The stretch of target this binder covers is mostly greasy, with an aromatic ring at its heart and a few polar and charged residues around the edge. The target is a FeoA domain protein from Bacteria, a family linked to the uptake of ferrous iron. The binder is a nanobody, a single antibody domain that reaches out with three loops, CDR1, CDR2 and CDR3. Its residues are numbered straight along the chain.

Target sequence: MNNNSNEKHEHMNSEEDSSSGSAFPLTFASEGQKVRIVALKGGRGFQERLISMGFNAGDEIEIVQSRQQGSVLVASEGGRYILGGGMAQKIMVVQI

Starting binder sequence: QVQLVESGGGLVQAGGSLRLSCAASGFTGRVSAMAWYRQAPGKEREWVAAIFTGDGSTRYADSVKGRFTISRDNAKNTVYLQMNSLKPEDTAVYYCNVYELTRSGTIYDYWGQGTQVTVSA

The two are predicted to dock like this:
Amino acid sequence: MNNNSNEKHEHMNSEEDSSSGSAFPLTFASEGQKVRIVALKGGRGFQERLISMGFNAGDEIEIVQSRQQGSVLVASEGGRYILGGGMAQKIMVVQI
Amino acid sequence: QVQLVESGGGLVQAGGSLRLSCAASGFTGRVSAMAWYRQAPGKEREWVAAIFTGDGSTRYADSVKGRFTISRDNAKNTVYLQMNSLKPEDTAVYYCNVYELTRSGTIYDYWGQGTQVTVSA
């Protein structure tokens, strides 16, 4: 997408209402936690791949299962996906 | 400008302990989370532990649970990694990673240059 999207969520919420400023990579999330994607990190090709899988800034996802080595099973609009630790590290979220 | 300075690495025998420190400074926004990652030669960088500044909750990779403890000093934006019962498999460069949320809602993350931990058999 745009060249700055990997560090922030554009126009999503210029003043965060979320508690205590908890923007973090999806890797850190716990089972049962609901989060909103605020930014995708990585190169353009990687970001396009995540978007094609249904992971866009603004989307809400739920952590169904925390897995070993930082991977997670998530539920999104597009279904359930196992995201490896490398992918999860590049999906920035806030707690909802 | 943000600076992250890791220290505490070194050479230690298996079963030993080390404590890593990362002093973080220069933020204009709020630090939302602090973490440690590591990278062994020929391997991808992997997450080790994280601490959230709001509620102080912690998370650990399975490979270090029960042996490593992440903690922080709120007053100094310093994060620590206490590493006990070290194994040769823990040999890696350890990186401090800090997440900043600005008042405008922008999220930045920062990395230190790393500190080497070597665990001899």
């Amino acid at each position: 997408m745009n060249n700055n999207s990997n560090e922030k969520h554009e126009h999503m919420n210029s003043e965060e209402d979320s508690s205590s400023g908890s923007a973090f990579p999806l890797t850190f999330a716990s089972e049962g936690q609901k989060v909103r994607i605020v930014a995708l990190k990585g190169g353009r090709g990687f970001q396009e791949r995540l978007i094609s899988m249904g992971f866009n800034a603004g989307d809400e996802i739920e952590i169904v299962q925390s897995r070993q080595q930082g991977s997670v099973l998530v539920a999104s609009e597009g279904g359930r996906y196992i995201l490896g630790g490398g992918m999860a590290q590049k999906i920035m979220v806030v707690q909802i | 400008q943000v600076q992250l300075v890791e220290s505490g690495g070194g050479l230690v025998q298996a079963g030993g302990s080390l404590r890593l420190s990362c002093a973080a400074s220069g933020f204009t926004g709020r630090v939302s989370a602090m973490a440690w990652y590591r990278q062994a030669p020929g391997k991808e960088r992997e997450w080790v532990a994280a601490i959230f500044t709001g509620d102080g909750s912690t998370r650990y990779a399975d490979s270090v649970k029960g042996r490593f403890t992440i903690s922080r000093d709120n007053a100094k934006n310093t994060v620590y990694l206490q590493m006990n019962s070290l194994k040769p498999e823990d040999t890696a460069v350890y990186y401090c990673n800090v997440y900043e949320l600005t008042r405008s809602g922008t999220i930045y993350d920062y990395w230190g240059q790393g500190t080497q931990v070597t665990v001899s058999a």

Nothing here was measured: the structures, and every verdict on binding, came out of computation.

In the starting model, the target's Phe28 sat in the middle of things. Around it lay the binder's Ala35, Trp47, Ala50, Phe52 and Tyr99. Tyr99, in CDR3, also reached the target's Pro25 and Met92. Toward the edges, the binder's Arg59 hydrogen-bonded to the target's Ser30, and its Asp109 formed a salt bridge with the target's Lys41. Each round edited the best design so far, and an edit was kept only if the prediction improved.

## Round 1: alanine 50 to isoleucine

We began in CDR2, where the binder's Ala50 lay against the target's Phe28. The edit was alanine 50 to isoleucine, a larger greasy side chain in the same spot. What was modeled in this case appeared to impair binding to the target, so alanine stayed. The new side chain's contacts could not be placed with any confidence. Isoleucine may simply have been too bulky for this arrangement.

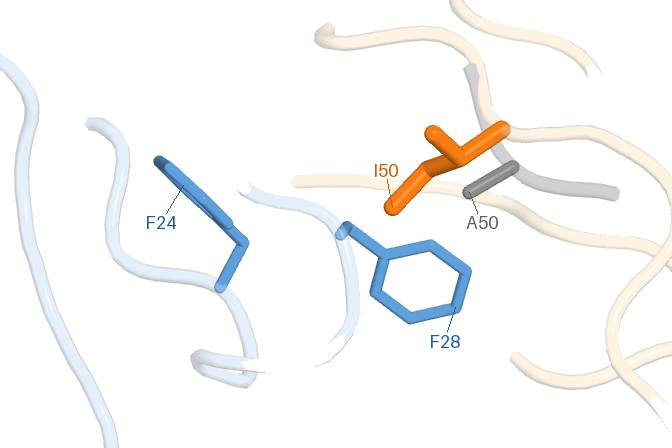
Alanine 50 to isoleucine in the binder (old side chain gray, new one orange), beside the target's Phe24 and Phe28 in blue. These views use one predicted model apiece and draw its polar contacts as dashes; some don't hold up in repeat predictions, and the text doesn't count them.

## Round 2: serine 32 to alanine, arginine 103 to leucine

Two edits came together. In CDR1, serine 32 to alanine changed a residue that only grazed the target's Gly21 and Ala23. In CDR3, arginine 103 to leucine changed one with no lasting contact. With both in place, the binder was predicted to hold the target less firmly, and neither was kept. The model gave no dependable view of the new contacts, and the old ones were too faint to explain the loss or to say which edit caused it.

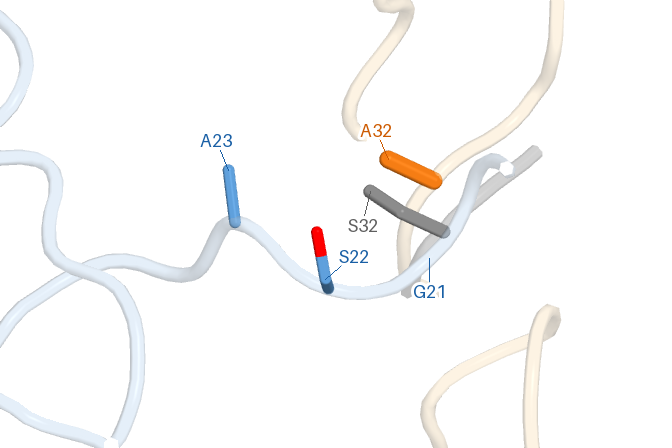
Serine 32 to alanine in the binder, near the target's Gly21, Ser22 and Ala23.

## Round 3: threonine 106 to glycine, aspartate 109 to threonine

Next came a pair in CDR3. Threonine 106 to glycine altered a residue with no steady partner, while aspartate 109 to threonine replaced the acid that was paired with the target's Lys41. The interface after these edits was, by prediction, plausibly less stable, and the best design so far stood. No reliable contacts emerged for either new residue. Threonine carries no charge, so losing the salt bridge is a likely part of the cost, though glycine 106 may share the blame.

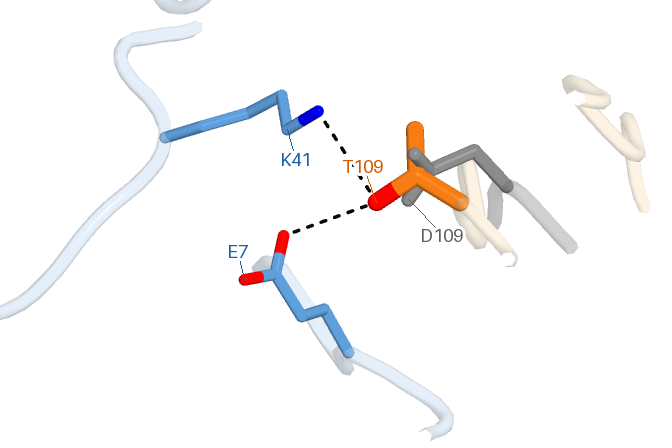
Aspartate 109 to threonine in the binder, facing the target's Glu7 and Lys41.

## Round 4: glycine 105 to alanine

The binder's Gly105, also in CDR3, lightly brushed the target's Asn13 and Glu16. Glycine 105 to alanine adds a single methyl group. The edit left what was predicted to be an equally good binder, and with nothing gained, glycine stayed. Alanine made only a glancing contact with the target's Ser14. So small a group at so loose an edge probably had little to act on.

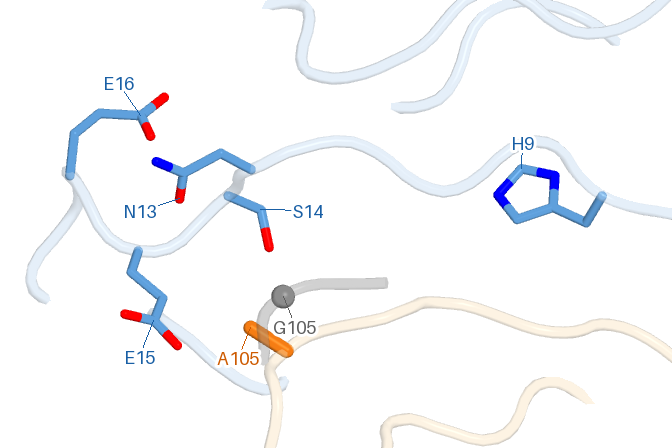
Glycine 105 to alanine in the binder, near the target's His9, Asn13, Ser14, Glu15 and Glu16.

## Round 5: arginine 59 to isoleucine

In CDR2, the binder's Arg59 held a hydrogen bond to the target's Ser30. The edit was arginine 59 to isoleucine. Introducing it decreased the binder's predicted affinity for the target, and arginine was retained. Where isoleucine would settle was unclear. Its side chain cannot form hydrogen bonds, so the lost link to Ser30 is the likely reason.

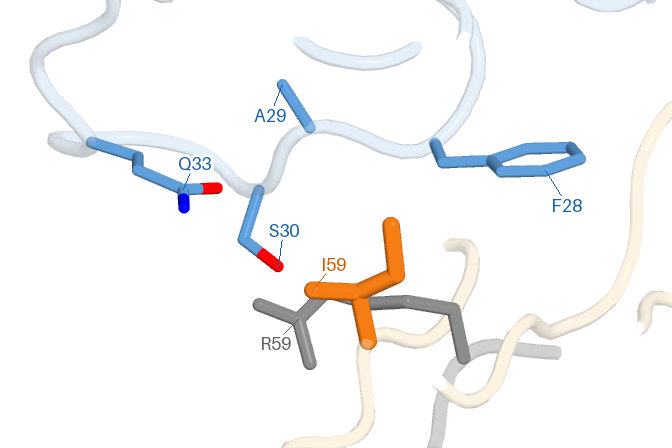
Arginine 59 to isoleucine in the binder, by the target's Phe28, Ala29, Ser30 and Gln33.

## Round 6: arginine 30 to phenylalanine, tyrosine 99 to arginine, aspartate 109 to threonine

This round carried three edits. Arginine 30 to phenylalanine, in CDR1, changed a residue just skimming the target's Gly21. Tyrosine 99 to arginine replaced the ring resting on the target's Pro25, Phe28 and Met92. Aspartate 109 to threonine again removed the partner of the target's Lys41. What was modeled here appeared to impair binding, and all three were dropped. None of the new contacts could be trusted. A charged arginine is a poor match for a greasy patch, which may have contributed, but the three effects cannot be separated.

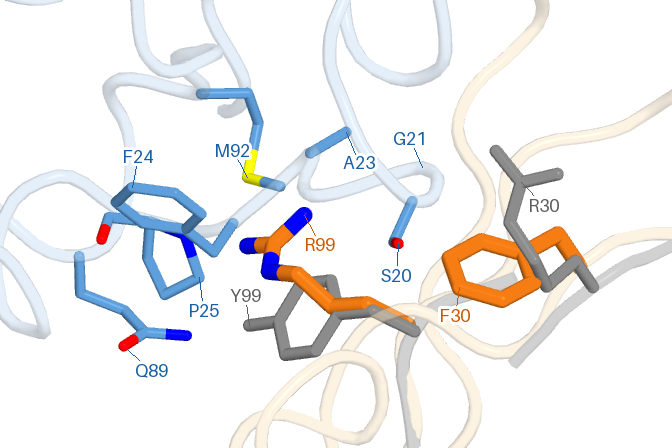
Tyrosine 99 to arginine and arginine 30 to phenylalanine, laid onto the earlier design's pose, with the target's Gly21, Pro25, Phe28 and Met92 among the residues drawn.

## Round 7: tyrosine 108 to glutamate

Late in CDR3, the binder's Tyr108 leaned on the target's Glu7. The edit was tyrosine 108 to glutamate. With it, the binder was predicted to hold the target more firmly, and glutamate 108 was carried forward. The modeled pose shifted, and the new side chain did no more than skim the target's Lys41. That touch looks too slight to account for the gain, so the contacts leave the reason open.

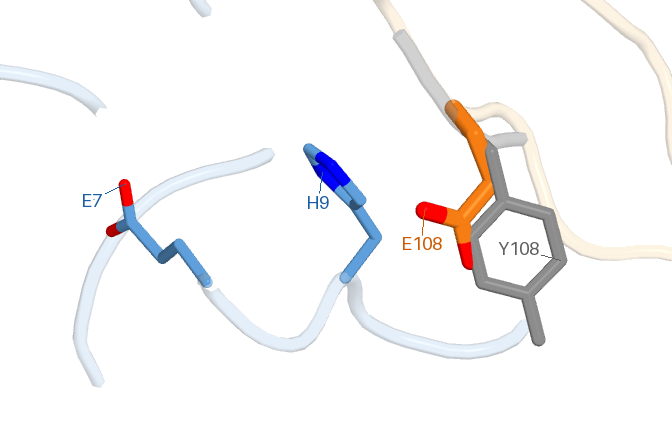
Tyrosine 108 to glutamate in the binder, near the target's Glu7 and His9.

## Round 8: tyrosine 99 to tryptophan

We returned to the binder's Tyr99, still set against the target's Pro25, Phe28 and Met92. This time the edit was tyrosine 99 to tryptophan, one aromatic for a larger one. The interface after it was predicted to be plausibly as stable as before, and tyrosine kept its place. The pose moved, and tryptophan touched the same three residues plus the target's Lys41 and Gln89. Both side chains offer a broad ring to the greasy patch, which may be why they came out level.

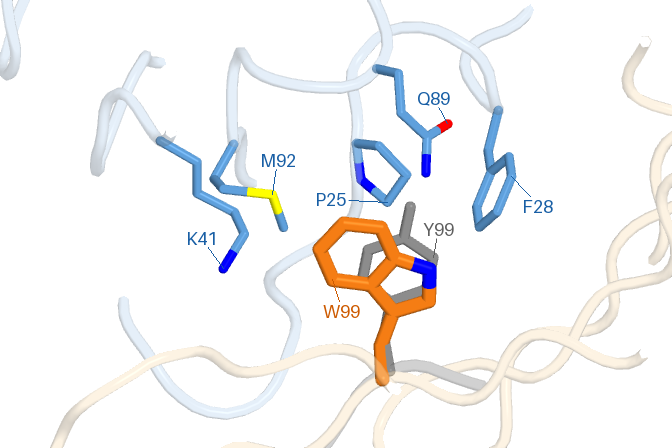
Tyrosine 99 to tryptophan in the binder, over the target's Pro25, Phe28, Lys41, Gln89 and Met92.

## Round 9: serine 32 to aspartate, alanine 50 to glycine, aspartate 55 to glycine

By now the binder's Ser32 packed on the target's Ser22 and hydrogen-bonded to the backbone of its Ala23. The edits were serine 32 to aspartate; alanine 50 to glycine, at the residue against the target's Phe28; and aspartate 55 to glycine, in CDR2 and without a steady contact. Together they left a much weaker binder, by prediction, and none was adopted. The new contacts stayed unresolved. Glycine has no side chain to offer Phe28, which may be one factor among the three.

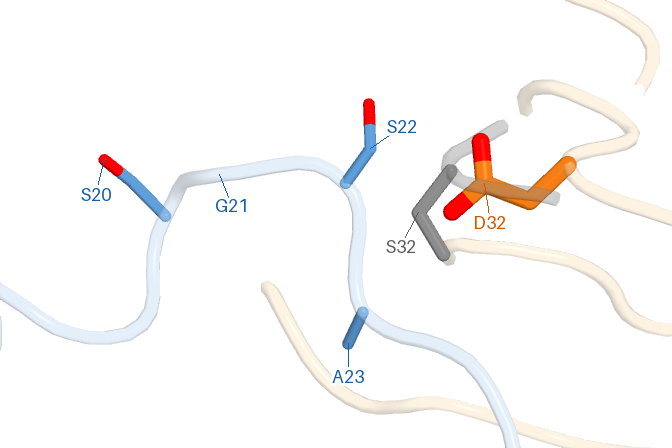
Serine 32 to aspartate in the binder, beside the target's Ser20, Gly21, Ser22 and Ala23.

## Round 10: glutamate 108 to methionine

Position 108 came up again, where the binder's glutamate only skimmed the target's Lys41. Glutamate 108 to methionine swaps a charge for a greasy chain. Introducing it left the binder's predicted affinity for the target unchanged, so glutamate remained. The pose shifted once more, and methionine found no lasting contact. The negative charge therefore seems not to be essential here; being rid of tyrosine may have mattered more.

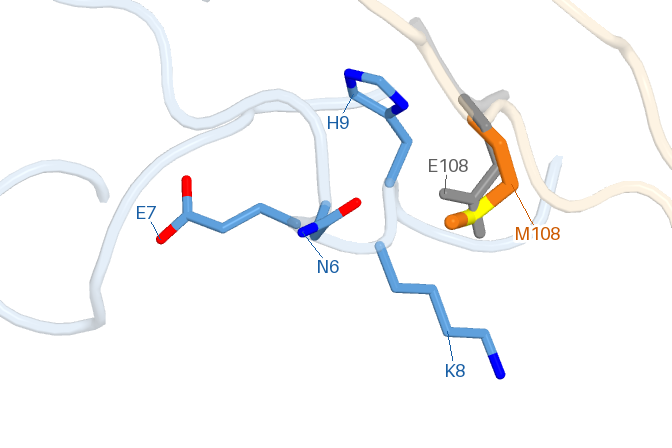
Glutamate 108 to methionine in the binder, near the target's Asn6, Glu7, Lys8 and His9.

## Round 11: aspartate 109 to arginine

The binder's Asp109 still formed its salt bridge with the target's Lys41. Aspartate 109 to arginine reverses the charge. What was modeled in this case appeared to impair binding badly, and aspartate stayed. No firm contacts were predicted for arginine. Two positive charges repel, which probably explains much of the drop.

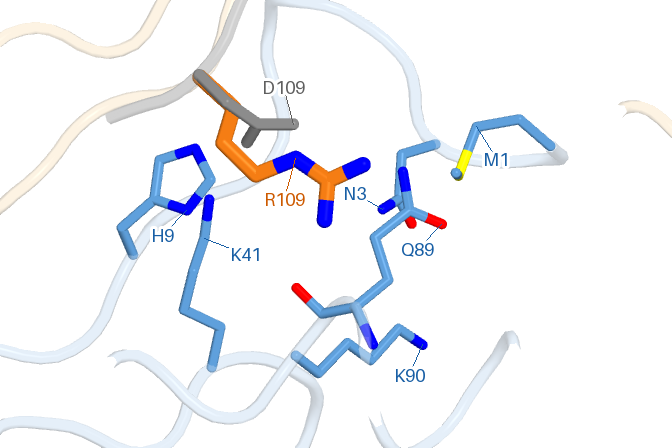
Aspartate 109 to arginine, laid onto the earlier design's pose, with the target's Lys41, Gln89 and Lys90 among the residues drawn.

## Round 12: aspartate 109 to asparagine

At the same salt bridge to the target's Lys41, the next edit was aspartate 109 to asparagine, close in size but uncharged. With it, the binder was predicted to hold the target less firmly, though the loss was smaller than with arginine. Aspartate stayed again. Asparagine's contacts were left uncertain. Since it is so like aspartate in size, the missing charge is the likeliest culprit.

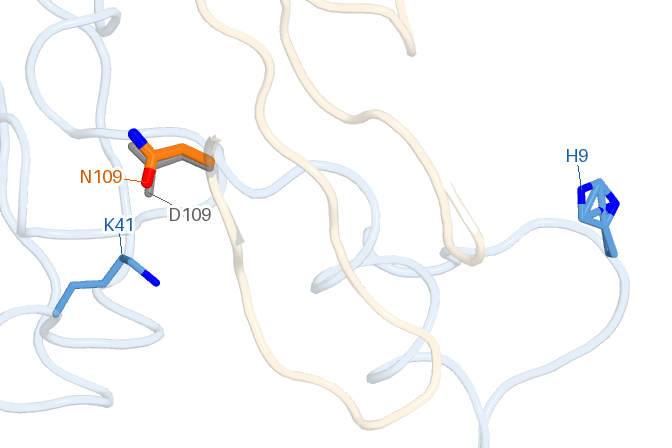
Aspartate 109 to asparagine in the binder, beside the target's His9 and Lys41.

## Round 13: serine 32 to leucine, isoleucine 107 to phenylalanine

Two edits arrived together. Serine 32 to leucine, in CDR1, gave up the packing on the target's Ser22 and the hydrogen bond to the backbone of its Ala23. Isoleucine 107 to phenylalanine, in CDR3, changed a residue lying against the target's Met92. The interface after both was predicted to be plausibly much more stable, and both were carried forward. In a shifted pose, leucine packed on the target's Gly21, while phenylalanine met its Ser20, Ala23, Val38, Ala39 and Met92. More greasy surface buried is a fair guess at the cause, but the pair cannot be split.

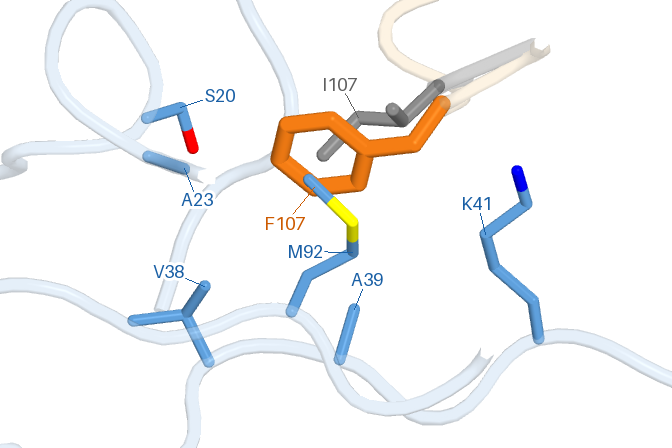
Isoleucine 107 to phenylalanine, with the old binder laid onto the new pose, near the target's Ser20, Ala23, Val38, Ala39 and Met92.

## Round 14: alanine 33 to isoleucine, alanine 50 to isoleucine, tyrosine 99 to tryptophan

All three of these residues touched the target's Phe28: the binder's Ala33 from CDR1, Ala50 from CDR2, and Tyr99 from CDR3, which also covered Pro25 and Met92. The edits were alanine 33 to isoleucine, alanine 50 to isoleucine and tyrosine 99 to tryptophan. They left a far stronger binder, by prediction, and all three were kept.

Isoleucine 33 reached the target's Phe24 as well as Phe28, isoleucine 50 stayed on Phe28, and tryptophan added Lys41 and Gln89. Elsewhere, the binder's Glu46 and the backbone of its Trp47 picked up the target's Gln68, while some contacts with Thr27 and Phe28 were lost. Larger greasy side chains around Phe28 may have helped jointly. Isoleucine 50 had fallen short alone and tryptophan 99 had only drawn level, both in earlier versions of the binder, so no single edit can claim the gain.

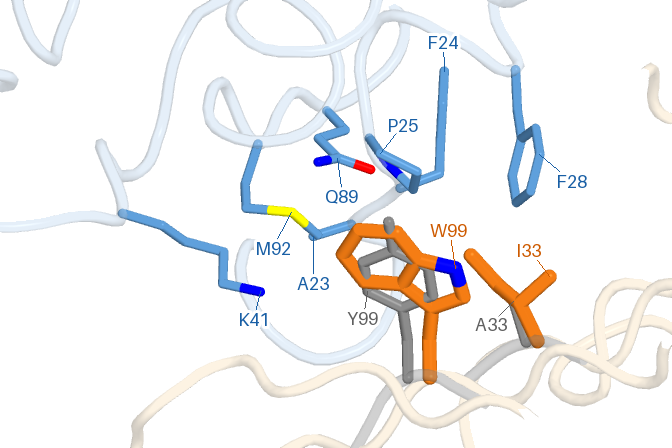
Tyrosine 99 to tryptophan and alanine 33 to isoleucine in the binder, around the target's Phe24, Pro25, Phe28, Gln89 and Met92.

## Round 15: tryptophan 99 to isoleucine, phenylalanine 107 to isoleucine

Both edits fell on CDR3 aromatics. Tryptophan 99 to isoleucine changed the residue covering the target's Pro25, Phe28, Lys41, Gln89 and Met92. Phenylalanine 107 to isoleucine changed the one packed among its Ser20, Ala23, Ala39, Lys41 and Met92, whose backbone also hydrogen-bonded to Lys41. Introducing the pair sharply decreased the binder's predicted affinity for the target, and both aromatics stayed. Neither isoleucine could be placed reliably. Isoleucine is greasy but has no flat ring, so lost aromatic surface is a reasonable explanation for the two together.

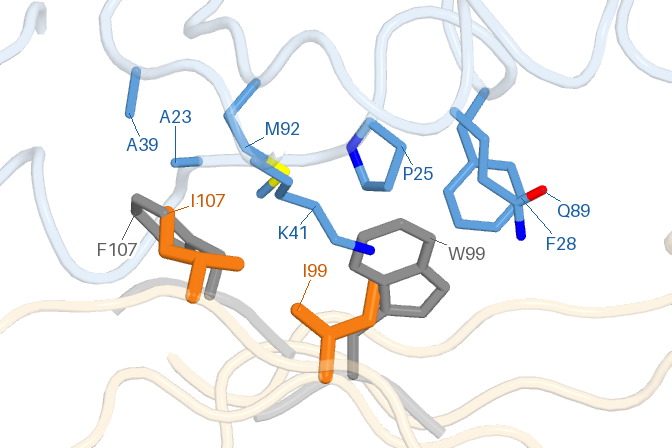
Phenylalanine 107 to isoleucine and tryptophan 99 to isoleucine in the binder, near the target's Ala23, Pro25, Phe28, Ala39 and Met92.

## Round 16: arginine 30 to tyrosine, isoleucine 33 to valine, leucine 101 to alanine

Arginine 30 to tyrosine changed a residue at the fringe, by the target's Gly21. Isoleucine 33 to valine trimmed the side chain on the target's Phe24 and Phe28. Leucine 101 to alanine, in CDR3, trimmed one packed on the target's Ser20. What was modeled here appeared to leave binding unaffected, and the best design so far was not replaced.

Tyrosine 30 still only grazed Gly21, valine kept Phe28 but lost Phe24, and alanine 101 scarcely met Ser20. The binder's Leu32, Ala35 and Phe52 gained contacts with the target's Ala23 or Phe28, which may have made up for the trimming.

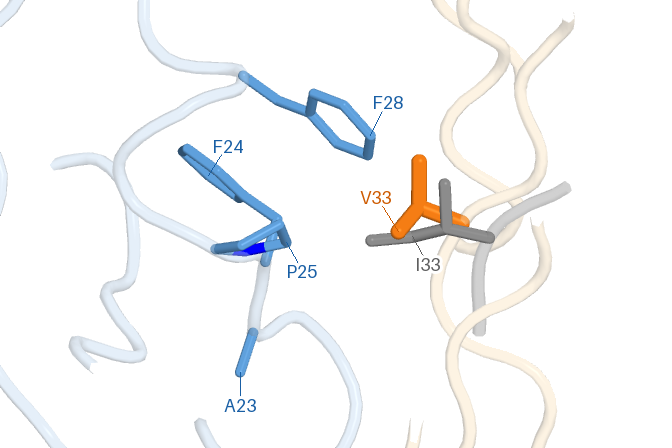
Isoleucine 33 to valine in the binder, near the target's Ala23, Phe24, Pro25 and Phe28.

## Round 17: phenylalanine 52 to proline, tryptophan 99 to tyrosine

In CDR2, phenylalanine 52 to proline changed the ring packed on the target's Phe24. In CDR3, tryptophan 99 to tyrosine changed the residue spread over the target's Pro25, Phe28, Lys41, Gln89 and Met92. With both, the binder was predicted to hold the target less firmly, and neither was taken up.

Proline made no steady contact. Tyrosine kept Pro25, Phe28 and Met92 and hydrogen-bonded to Gln89, but no longer packed on Lys41. Proline's loss of the aromatic contact with Phe24 may have weighed most, though the pair was never separated.

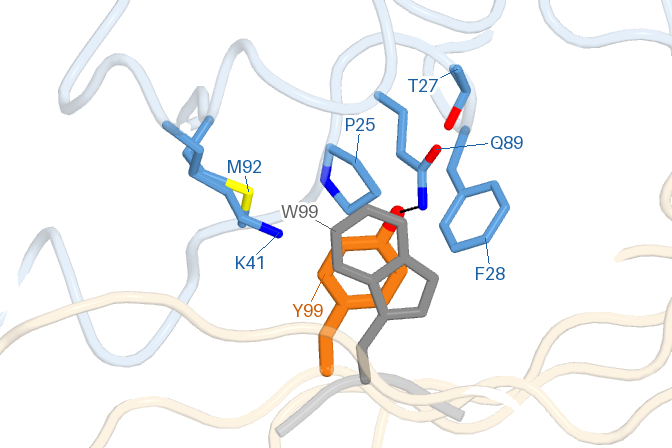
Tryptophan 99 to tyrosine in the binder, over the target's Pro25, Phe28, Lys41, Gln89 and Met92.

## Where the design ended up

The best design overall was the one from round 14. It carried glutamate 108, leucine 32, phenylalanine 107, isoleucine 33, isoleucine 50 and tryptophan 99, and was predicted to bind far better than the start.

Final binder sequence: QVQLVESGGGLVQAGGSLRLSCAASGFTGRVLIMAWYRQAPGKEREWVAIIFTGDGSTRYADSVKGRFTISRDNAKNTVYLQMNSLKPEDTAVYYCNVWELTRSGTFEDYWGQGTQVTVSA

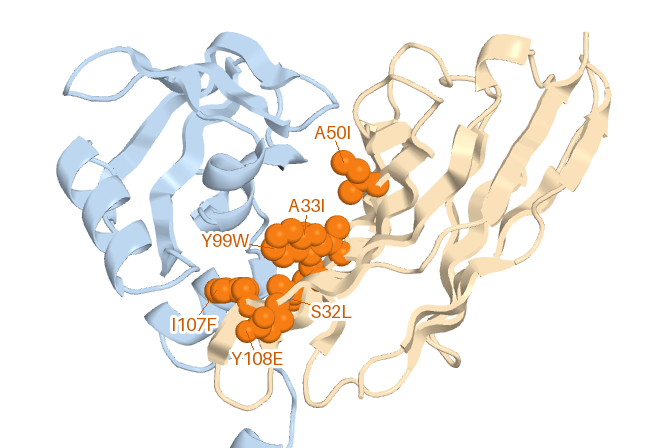
The whole final complex, with the target in pale blue, the binder in pale orange, and the side chains that differ from the start as orange spheres.

## What this target wants from a binder

The predictions favored a greasy, largely aromatic center. Position 99 carried much of it, covering the target's Pro25, Phe28 and Met92. Tyrosine and tryptophan came out level there when swapped alone, while arginine and isoleucine appeared only in combinations that lost. Phenylalanine at 107 was favored over isoleucine, though always alongside another edit.

Around the target's Phe28, isoleucine at 33 and 50 did well as part of a set. Valine at 33 seemed tolerable, and isoleucine at 50 was unhelpful by itself in the starting design. Leucine at 32 arrived with a large gain it shared with phenylalanine 107. Phenylalanine at 52 looks worth keeping, with some doubt, since proline was tried only alongside another edit.

The clearest polar lesson was at 109. The target's Lys41 called for an acid: asparagine lost ground, arginine lost much more, and threonine appeared only in losing combinations. Arginine at 59, bonded to the target's Ser30, was also favored over isoleucine. At 108, glutamate improved on tyrosine, but methionine did equally well, so a charge there seems optional.

What the predictions advise against, then, is removing the acid that faces Lys41, giving up the hydrogen bond to Ser30, or stripping the aromatic rings from the greasy center.